# Mutating a minibinder against purine nucleoside phosphorylase

The target is purine nucleoside phosphorylase from Commensalibacter.

Target sequence: MNCKPLAIQHSLLSNIVRHGFFTRIGGVSQGEYTSLNCGLKSGDNLHLIMENRKIVAEYMKVSPNYLWGGLQIHSNKVLWITKSNCIPVEGDGAVTTDPDIAISVVTADCAPVLFSTKTGDIVGAAHAGWRGAACGILENVVDQMEALGTDRQDIIAVVGPCIAVTHYEVQEDMRNEVLRQDPDGKVFFTPVREGYYLFDLGRYCIDRLRRKHVGIAAITGRDTFMDTTHFFSNRRRVMERKAVFGHQISTIACR

Starting binder: MIQEIFIRLKDGGYLVTVYEYKENGEEIYKIEISKLDKNDKIIYKEKQKAKDVIKFILKILKK

Here is the predicted structure of the unmutated complex.
């Protein structure tokens, strides 16, 4: 069967730039990686990962060599990507001004965040787990976009599918670390029993973007844990006691 | 499910929240628009239809 990739788009971005929050549908991977696994460190067959990434590059109308993704380490590191440095290096965010480059992040419950100026001439992408979000990955993308020539009030940011609060149980030590870095994050934790909380990662990302004064910040509201048809989830993998999981890709390219 | 859009303006902003949930097997949508002052305090809230929300956002983006 000829499967095409399924990408979720947000209307705030679709009239400005090429972008997609891709689902797990429309690739060539099998088993727990079925089917559009784009995670280079997922443990899947590299040939299948590269075929999946070629499918995504075709959708984005870029060369596969210019579908950029970092070696994500849950940091706040952001890279400016040009054709001359379009190789996988350590980083959890990127910006570019080159319309021939699609920058990307991969996730399985962490929040993918896509950024564009209102004109679509500067774009950004961030992988935001709790550690990166608390350490300022989103703010660092905004800072890099401003360094390239925009006012932050001209930035649109969209938080893609991530784990919903109802299934994101976390321990007190993680909450304490977030609050040590950002006391205003307290409202995104809900106690469930002694030493355990539910964390609203997606709304936390929106709140950080609001406090950074971006012009528009939105969230898709899609839940990667419960929606097994469309998304990979590491938390679901843990609950199901599976050894491996795939990663969906989210990507954006300038006008 | 909660979808949310925050729009920053010179004098504050708008927060548009879409609540989506199931009740008796049906999808229910509740749309709330909050006007914020420049300190992000809510001035007022109102209920909106979904297609009206898109028109509203496009109108605000022209400012």
């Amino acid at each position: 069967m000829n499967c095409k990739p399924l990408a979720i788009q947000h209307s705030l971005l679709s009239n400005i730039v090429r972008h997609g929050f891709f689902t797990r549908i429309g690739g060539v991977s099998q088993g727990e990686y079925t089917s559009l696994n784009c995670g280079l460190k997922s443990g899947d067959n590299l040939h299948l990962i590269m075929e999946n990434r070629k499918i995504v590059a075709e959708y984005m109308k870029v060369s596969p060599n210019y579908l950029w993704g970092g070696l994500q380490i849950h940091s706040n590191k952001v890279l400016w990507i040009t054709k001359s440095n379009c190789i996988p290096v350590e980083g959890d965010g990127a910006v570019t001004t080159d319309p021939d480059i699609a920058i990307s992040v991969v996730t399985a419950d962490c929040a993918p965040v896509l950024f564009s100026t209102k004109t679509g001439d500067i774009v950004g992408a961030a992988h935001a787990g709790w550690r990166g979000a608390a350490c300022g990955i989103l703010e660092n993308v905004v800072d890099q976009m401003e360094a390239l020539g925009t006012d932050r009030q001209d930035i649109i940011a969209v938080v893609g599918p991530c784990i919903a609060v109802t299934h994101y149980e976390v321990q007190e030590d993680m909450r304490n670390e977030v609050l040590r870095q950002d006391p205003d994050g307290k409202v995104f934790f809900t106690p469930v029993r002694e030493g355990y909380y539910l964390f609203d990662l997606g709304r936390y990302c929106i709140d950080r973007l609001r406090r950074k004064h971006v012009g528009i910040a939105a969230i898709t509201g899609r839940d990667t844990f419960m929606d097994t048809t469309h998304f990979f989830s590491n938390r679901r993998r843990v609950m199901e006691r599976k050894a491996v999981f795939g990663h969906q890709i989210s990507t954006i390219a300038c006008r | 499910m909660i979808q949310e859009i925050f729009i920053r303006l010179k004098d504050g902003g708008y927060l548009v929240t879409v609540y989506e949930y199931k009740e008796n097997g049906e999808e229910i949508y509740k749309i709330e628009i909050s006007k914020l002052d420049k300190n992000d305090k809510i001035i007022y809230k109102e209920k909106q239809k979904a297609k009206d929300v898109i028109k509203f956002i496009l109108k605000i983006l022209k400012k």

All structures and binding outcomes here are computed predictions, not measurements.

## 1. Glu4→Asp/Ile7→Val/Arg8→Ser

These mutations shorten three side chains on the binder's first strand. The starting design has no reliable placement on the target, so their original contacts are unknown. If they are made, the binder is predicted to bind worse. The variant cannot be placed either, leaving no structural explanation, and the starting design remains the current lead.

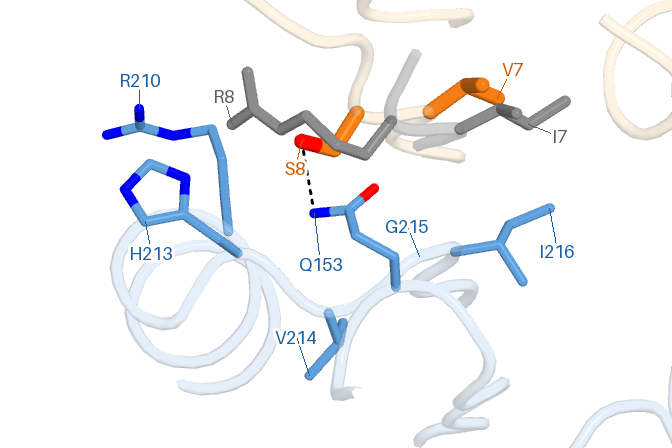
Binder mutations Arg8→Ser/Ile7→Val near target Gln153, His213 and Ile216, with old side chains gray, new ones orange and target residues blue. Dashes in these pictures mark polar contacts in a single prediction; only those that persist from model to model count as bonds in the text.

## 2. Ile2→Pro/Glu4→Pro/Ile5→Thr/Leu61→Met

Here we examine mutations in the binder's N-terminal loop, first strand and helix, again with no contacts to start from. Predicted binding is diminished, and no convincing complex emerges. Proline at position 4 may suit a strand poorly, since it lacks a backbone NH for pairing.

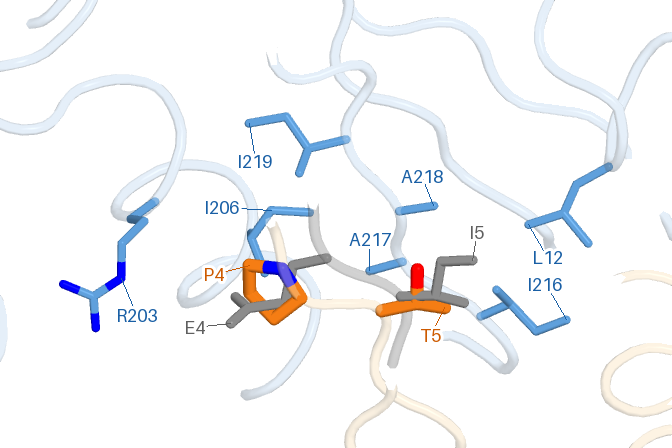
Binder Glu4→Pro/Ile5→Thr near target Leu12, Ala218 and Ile219.

## 3. Gln3→Trp/Arg8→Gln/Asp40→Glu

Binder Gln3 and Arg8 lie on the first strand and Asp40 in a loop, none with a defined partner. What these mutations produce is weaker predicted binding. Without a trustworthy complex, I cannot say whether added bulk, lost charge or the longer acid matters.

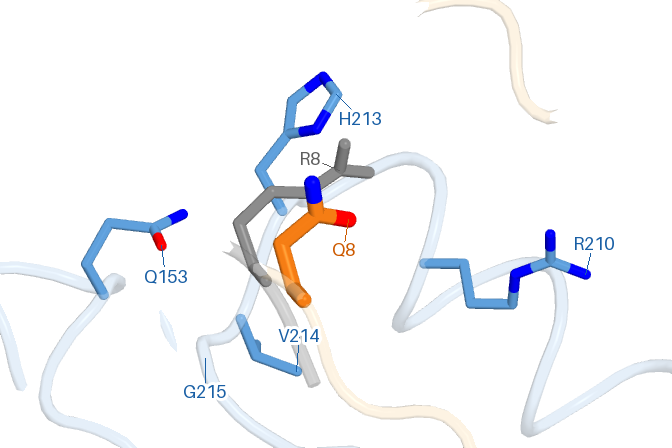
Binder Arg8→Gln near target Gln153, His213 and Gly215.

## 4. Glu4→Leu/Ile54→Val

A first-strand acid becomes hydrophobic and a helix residue shrinks, neither having known contacts. In the model, this variant binds more tightly than the starting design, and it becomes the current lead.

We now have a defined interface. Binder Leu4 rests against target Arg203 and Ile219 and forms a main-chain hydrogen bond with Ile219, while binder Val54 meets target Ser11. Leucine may encourage strand pairing, and valine may let the helix fit more comfortably, but their contributions cannot be separated.

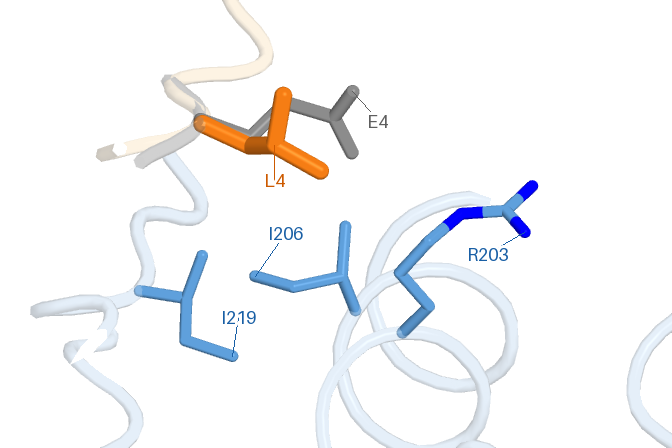
Binder Glu4→Leu beside target Arg203, Ile206 and Ile219.

## 5. Ile2→Pro/Leu4→Gln/Phe6→Tyr/Val53→Ile

In the binder, loop residue Ile2 grazes target Thr220 and Gly221, and helix residue Val53 grazes target Ser11. On the strand, Leu4 contacts target Arg203 and Ile219, and Phe6 lies against target Arg210. If all four are mutated, the binder is expected to bind better, so this becomes the current lead.

Binder Tyr6 keeps the backbone bond to target Ala217 and now packs against Ile206 and Ala217 as well as Arg210. Binder Gln4 loses leucine's packing but retains the backbone bond. Binder Pro2 only brushes target Gly221, Ile53 has no lasting contact, and Met1 shifts from target Arg222 to Gly221. The broader packing at position 6 plausibly outweighs the loss at position 4.

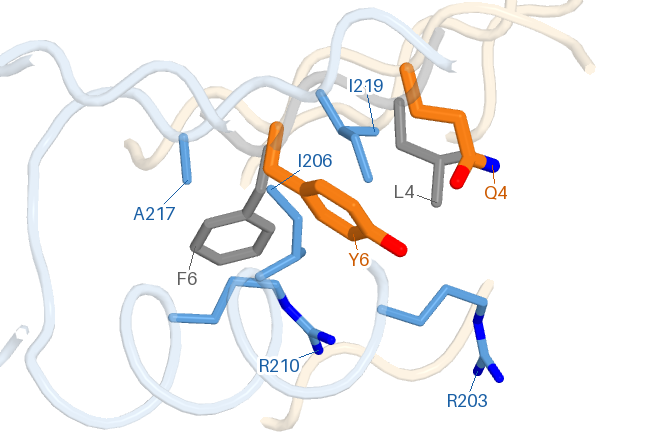
Binder Phe6→Tyr/Leu4→Gln beside target Ile206, Arg210, Ala217 and Ile219.

## 6. Gln3→Ile/Gln4→Arg/Tyr6→Asn/Ile7→Arg

Here much of the first strand is rewritten. Binder Gln3 hydrogen-bonds to target His10 and contacts Thr220, binder Gln4 and Tyr6 pair with the target strand, and binder Ile7 skims target Gly215. Modelled binding is greatly diminished, and the binder no longer docks reliably. Losing the ring and the His10 bond could contribute, as could adding positive charges near the target's arginines.

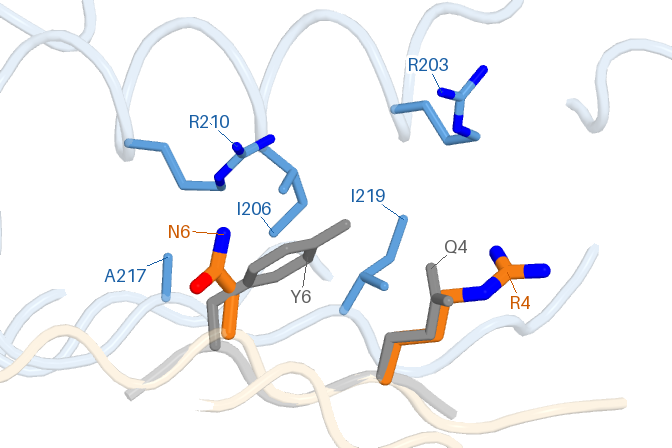
Binder Tyr6→Asn/Gln4→Arg, overlaid on the earlier design's pose, near target Arg203, Ile206, Arg210 and Ile219.

## 7. Gly13→Thr/Val18→Ile/Leu61→Gln

Gly13 and Val18, on the binder's second strand, make no persistent target contact, while helix residue Leu61 brushes target Ile216. These mutations yield tighter predicted binding and are carried forward.

Binder Thr13 just reaches target Arg210, and Gln61 lightly touches target Lys118 and Ile216. Binder Arg8 loses a hydrogen bond to the target's Arg210 backbone. The contacts do not explain the gain, though threonine may stabilize a strand better than glycine.

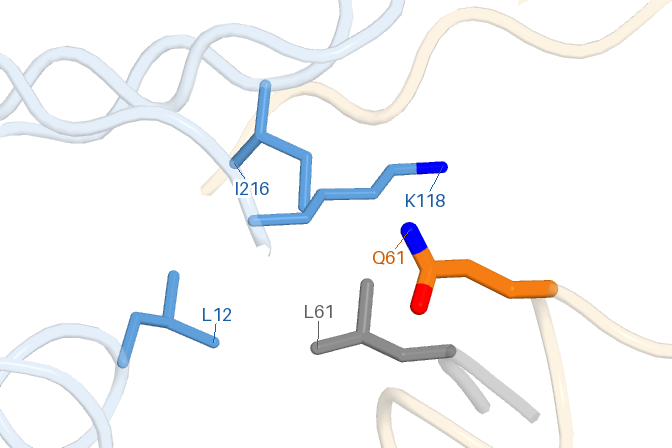
Binder Leu61→Gln near target Leu12, Lys118 and Ile216.

## 8. Tyr6→Phe/Asp40→Trp

Binder Tyr6 sits on target Ile206 and Arg210, and binder Asp40 forms a salt bridge with that same arginine. Taken as a whole, this variant is predicted to bind far less tightly than the current lead.

Binder Phe6 contacts target Ile206 and Ala217 but leaves Arg210. Binder Trp40 spreads over target Arg203, Ile206, Asp207 and Arg210, hydrogen-bonding to Asp207. Binder Arg8, Thr13 and Gln61 also gain interactions, yet Gln3 loses target His10 and Thr220, and Ile7 loses target Ile216. My reading is that the new contacts cannot repay the lost salt bridge and the disturbed first strand.

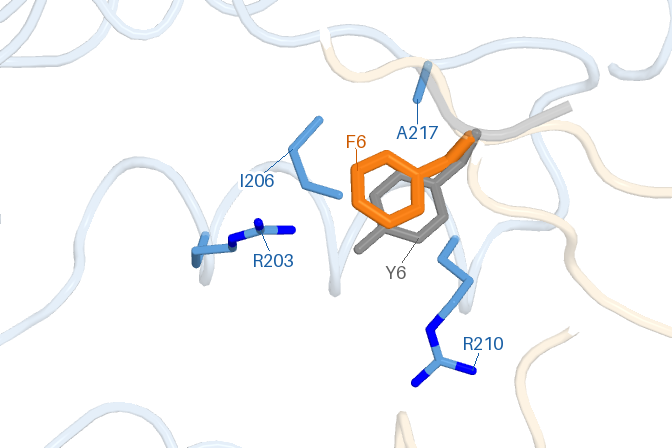
Binder Tyr6→Phe beside target Ile206, Arg210 and Ala217.

## 9. Tyr6→Arg/Val54→Thr/Gln61→Leu

Binder Tyr6 covers target Ile206 and Arg210. On the binder's helix, Val54 meets target Ser11, and Gln61 grazes target Lys118 and Ile216. If these mutations are made, the binder is predicted to bind far worse. It has no dependable placement, perhaps because a cation replaces the ring beside target Arg210, although the helix mutations may contribute.

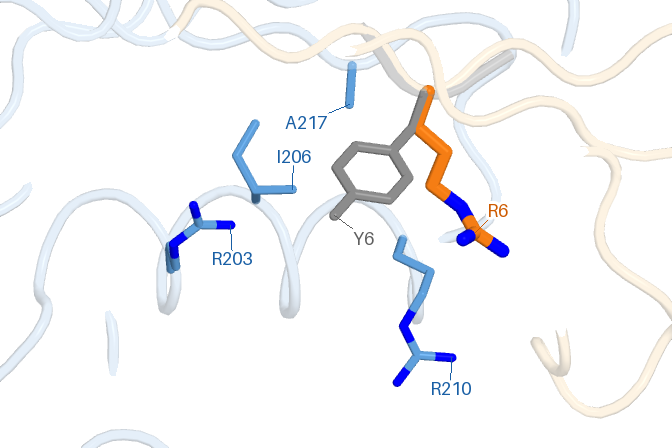
Binder Tyr6→Arg near target Arg203, Ile206 and Arg210.

## 10. Met1→Gly/Pro2→Leu/Gln3→Asn/Ile53→Phe

Here we examine the binder's N-terminus, where Met1 rests on target Gly221, Pro2 brushes target Thr220 and Gly221, and Gln3 engages target His10 and Thr220. Helix residue Ile53 skims target Ser11. Predicted binding is sharply diminished, and the defined complex disappears. Glycine removes a packing side chain and asparagine may be too short to reach His10, but neither is tested alone.

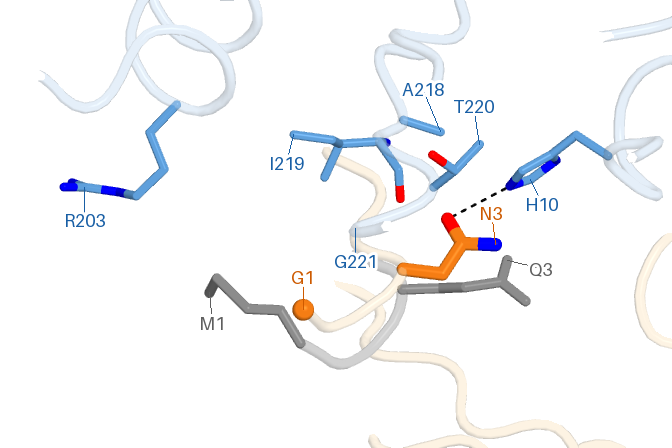
Binder Gln3→Asn/Met1→Gly near target His10, Thr220 and Gly221.

## 11. Ile31→Leu/Leu58→Lys

Neither Ile31, on the binder's third strand, nor Leu58, on its helix, consistently touches the target. What this pair of mutations produces is tighter modelled binding, making it the current lead. Both new residues stay off the interface, although binder Gln3 gains packing against target His10. Any benefit is probably indirect, through the binder's fold.

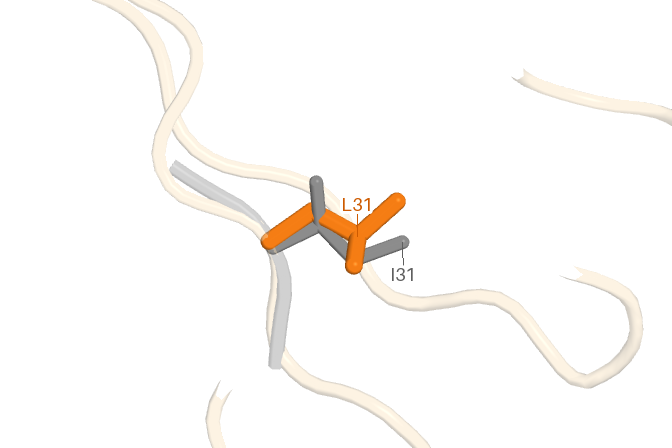
Binder Ile31→Leu, with no target residue close enough to draw.

## 12. Glu27→Thr/Gln48→Arg/Phe56→Glu

These positions on the binder's third strand, fourth strand and helix also lack stable target contacts. The variant is expected to bind more tightly than the current lead, which it replaces. The new residues find no partners either, so contacts cannot explain the result. A strand-favoring threonine and a more polar helix might support the fold.

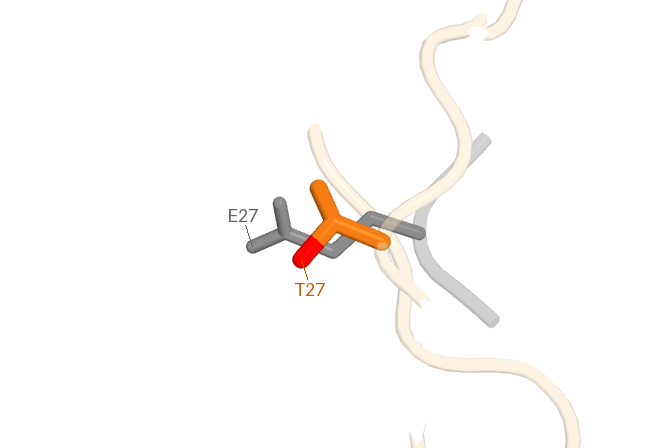
Binder Glu27→Thr, with no target residue within drawing range.

## 13. Tyr6→Lys/Asp40→Glu/Val54→Ile

Binder Tyr6 and Asp40 both engage target Arg210, by packing and by charge respectively, while Val54 sits against target Ser11. If all three are mutated, the model has the binder binding far worse, with no credible docking. Lysine beside target Arg210 is a likely problem, although the other two mutations lengthen side chains that may already fit closely.

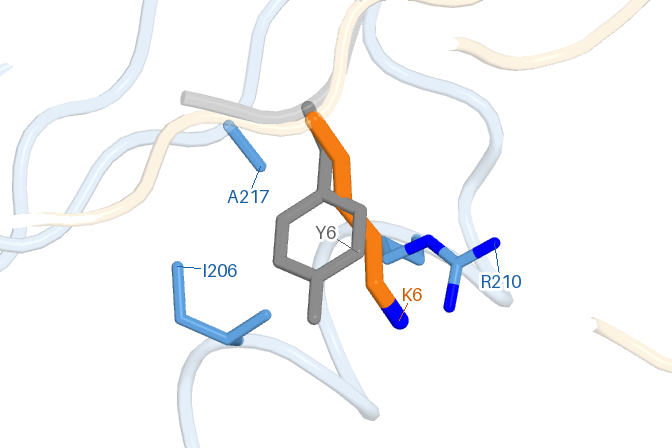
Binder Tyr6→Lys, overlaid on the earlier design's pose, near target Ile206, Arg210 and Ala217.

## 14. Pro2→Glu/Gln3→Ile/Ile5→Met

Here the mutated binder residues are Pro2, which grazes target Thr220 and Gly221, Gln3, which holds target His10 and Thr220, and Ile5, which nestles against target Leu12 and Ala218. Computed binding is greatly diminished.

Binder Glu2 gains a salt bridge to target Arg203, and Met5 keeps isoleucine's partners. However, binder Ile3 only skims target Ile219 and Thr220, and Arg8 loses a backbone hydrogen bond to target Gln153. I suspect the lost His10 interaction matters most, and the new salt bridge evidently does not rescue the variant.

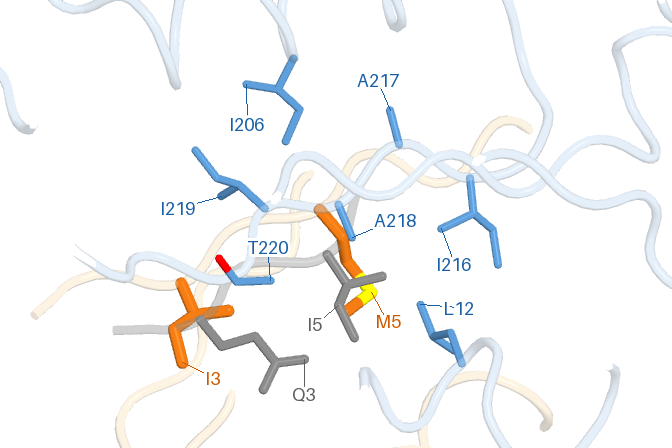
Binder Ile5→Met/Gln3→Ile beside target Leu12, Ala218, Ile219 and Thr220.

## 15. Gln3→Glu/Tyr6→Gln/Arg8→Lys

Binder Gln3 bonds to target His10, and Tyr6 covers target Ile206 and Arg210. Binder Arg8 lies along target His213 and Gly215, hydrogen-bonding to Gln153 and the Gly215 backbone. This variant is predicted to bind far less tightly than the current lead. No reliable complex remains, plausibly because three anchors on one strand change together.

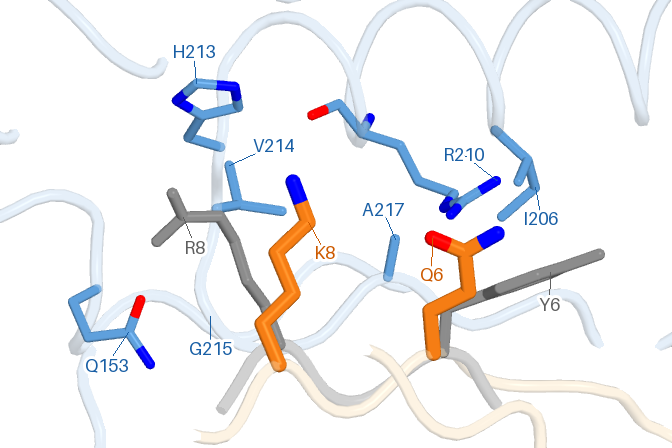
Binder Tyr6→Gln/Arg8→Lys, overlaid on the earlier design's pose, near target Gln153, Ile206, Arg210 and His213.

## What the predictions favor

Variant 12 is the best design, accumulating the mutations of variants 4, 5, 7, 11 and 12. Its interface is confidently modelled, and its predicted binding is far better than the starting design's.

Final binder: MPQQIYIRLKDGTYLVTIYEYKENGETIYKLEISKLDKNDKIIYKEKRKAKDIVKEIKKIQKK

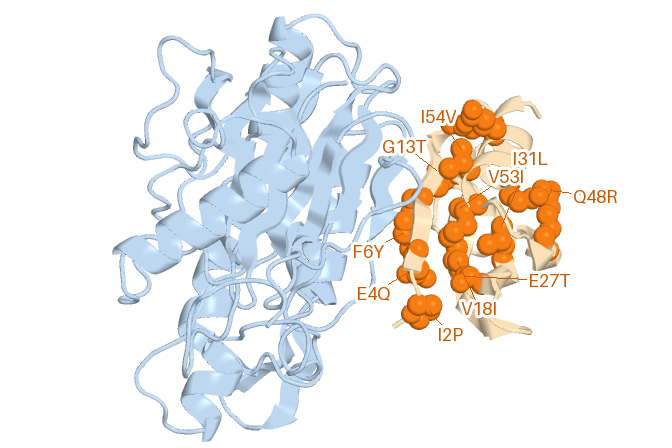
The final complex, with the target pale blue, the binder pale orange and side chains that differ from the start as orange spheres.

The predictions favor a binder strand paired along the target's backbone, with binder Met1, Gln4, Tyr6 and Arg8 bonding to target Gly221, Ile219, Ala217 and Gly215, respectively. Because every variant combines mutations, the side-chain preferences are inferences.

Binder position 6 appears to need an aromatic ring, preferably tyrosine, over target Ile206 and Arg210, with binder Asp40 supplying that arginine's countercharge. Glutamine at position 3 suits target His10, and arginine at 8 suits target Gln153 and His213. Hydrophobic binder residues complete the interface: Met1 on target Ile219 and Gly221, Ile5 and Ile57 on target Leu12, Ile7 on target Ile216, and a compact Val54 on target Ser11. Position 4 accommodates leucine or glutamine, and mutations away from the interface can also help.

The predictions argue against charged or amide side chains at binder position 6, charge or proline at 4, and replacing Gln3, Asp40 or Val54. They also disfavor new contacts bought at the expense of those along the first strand.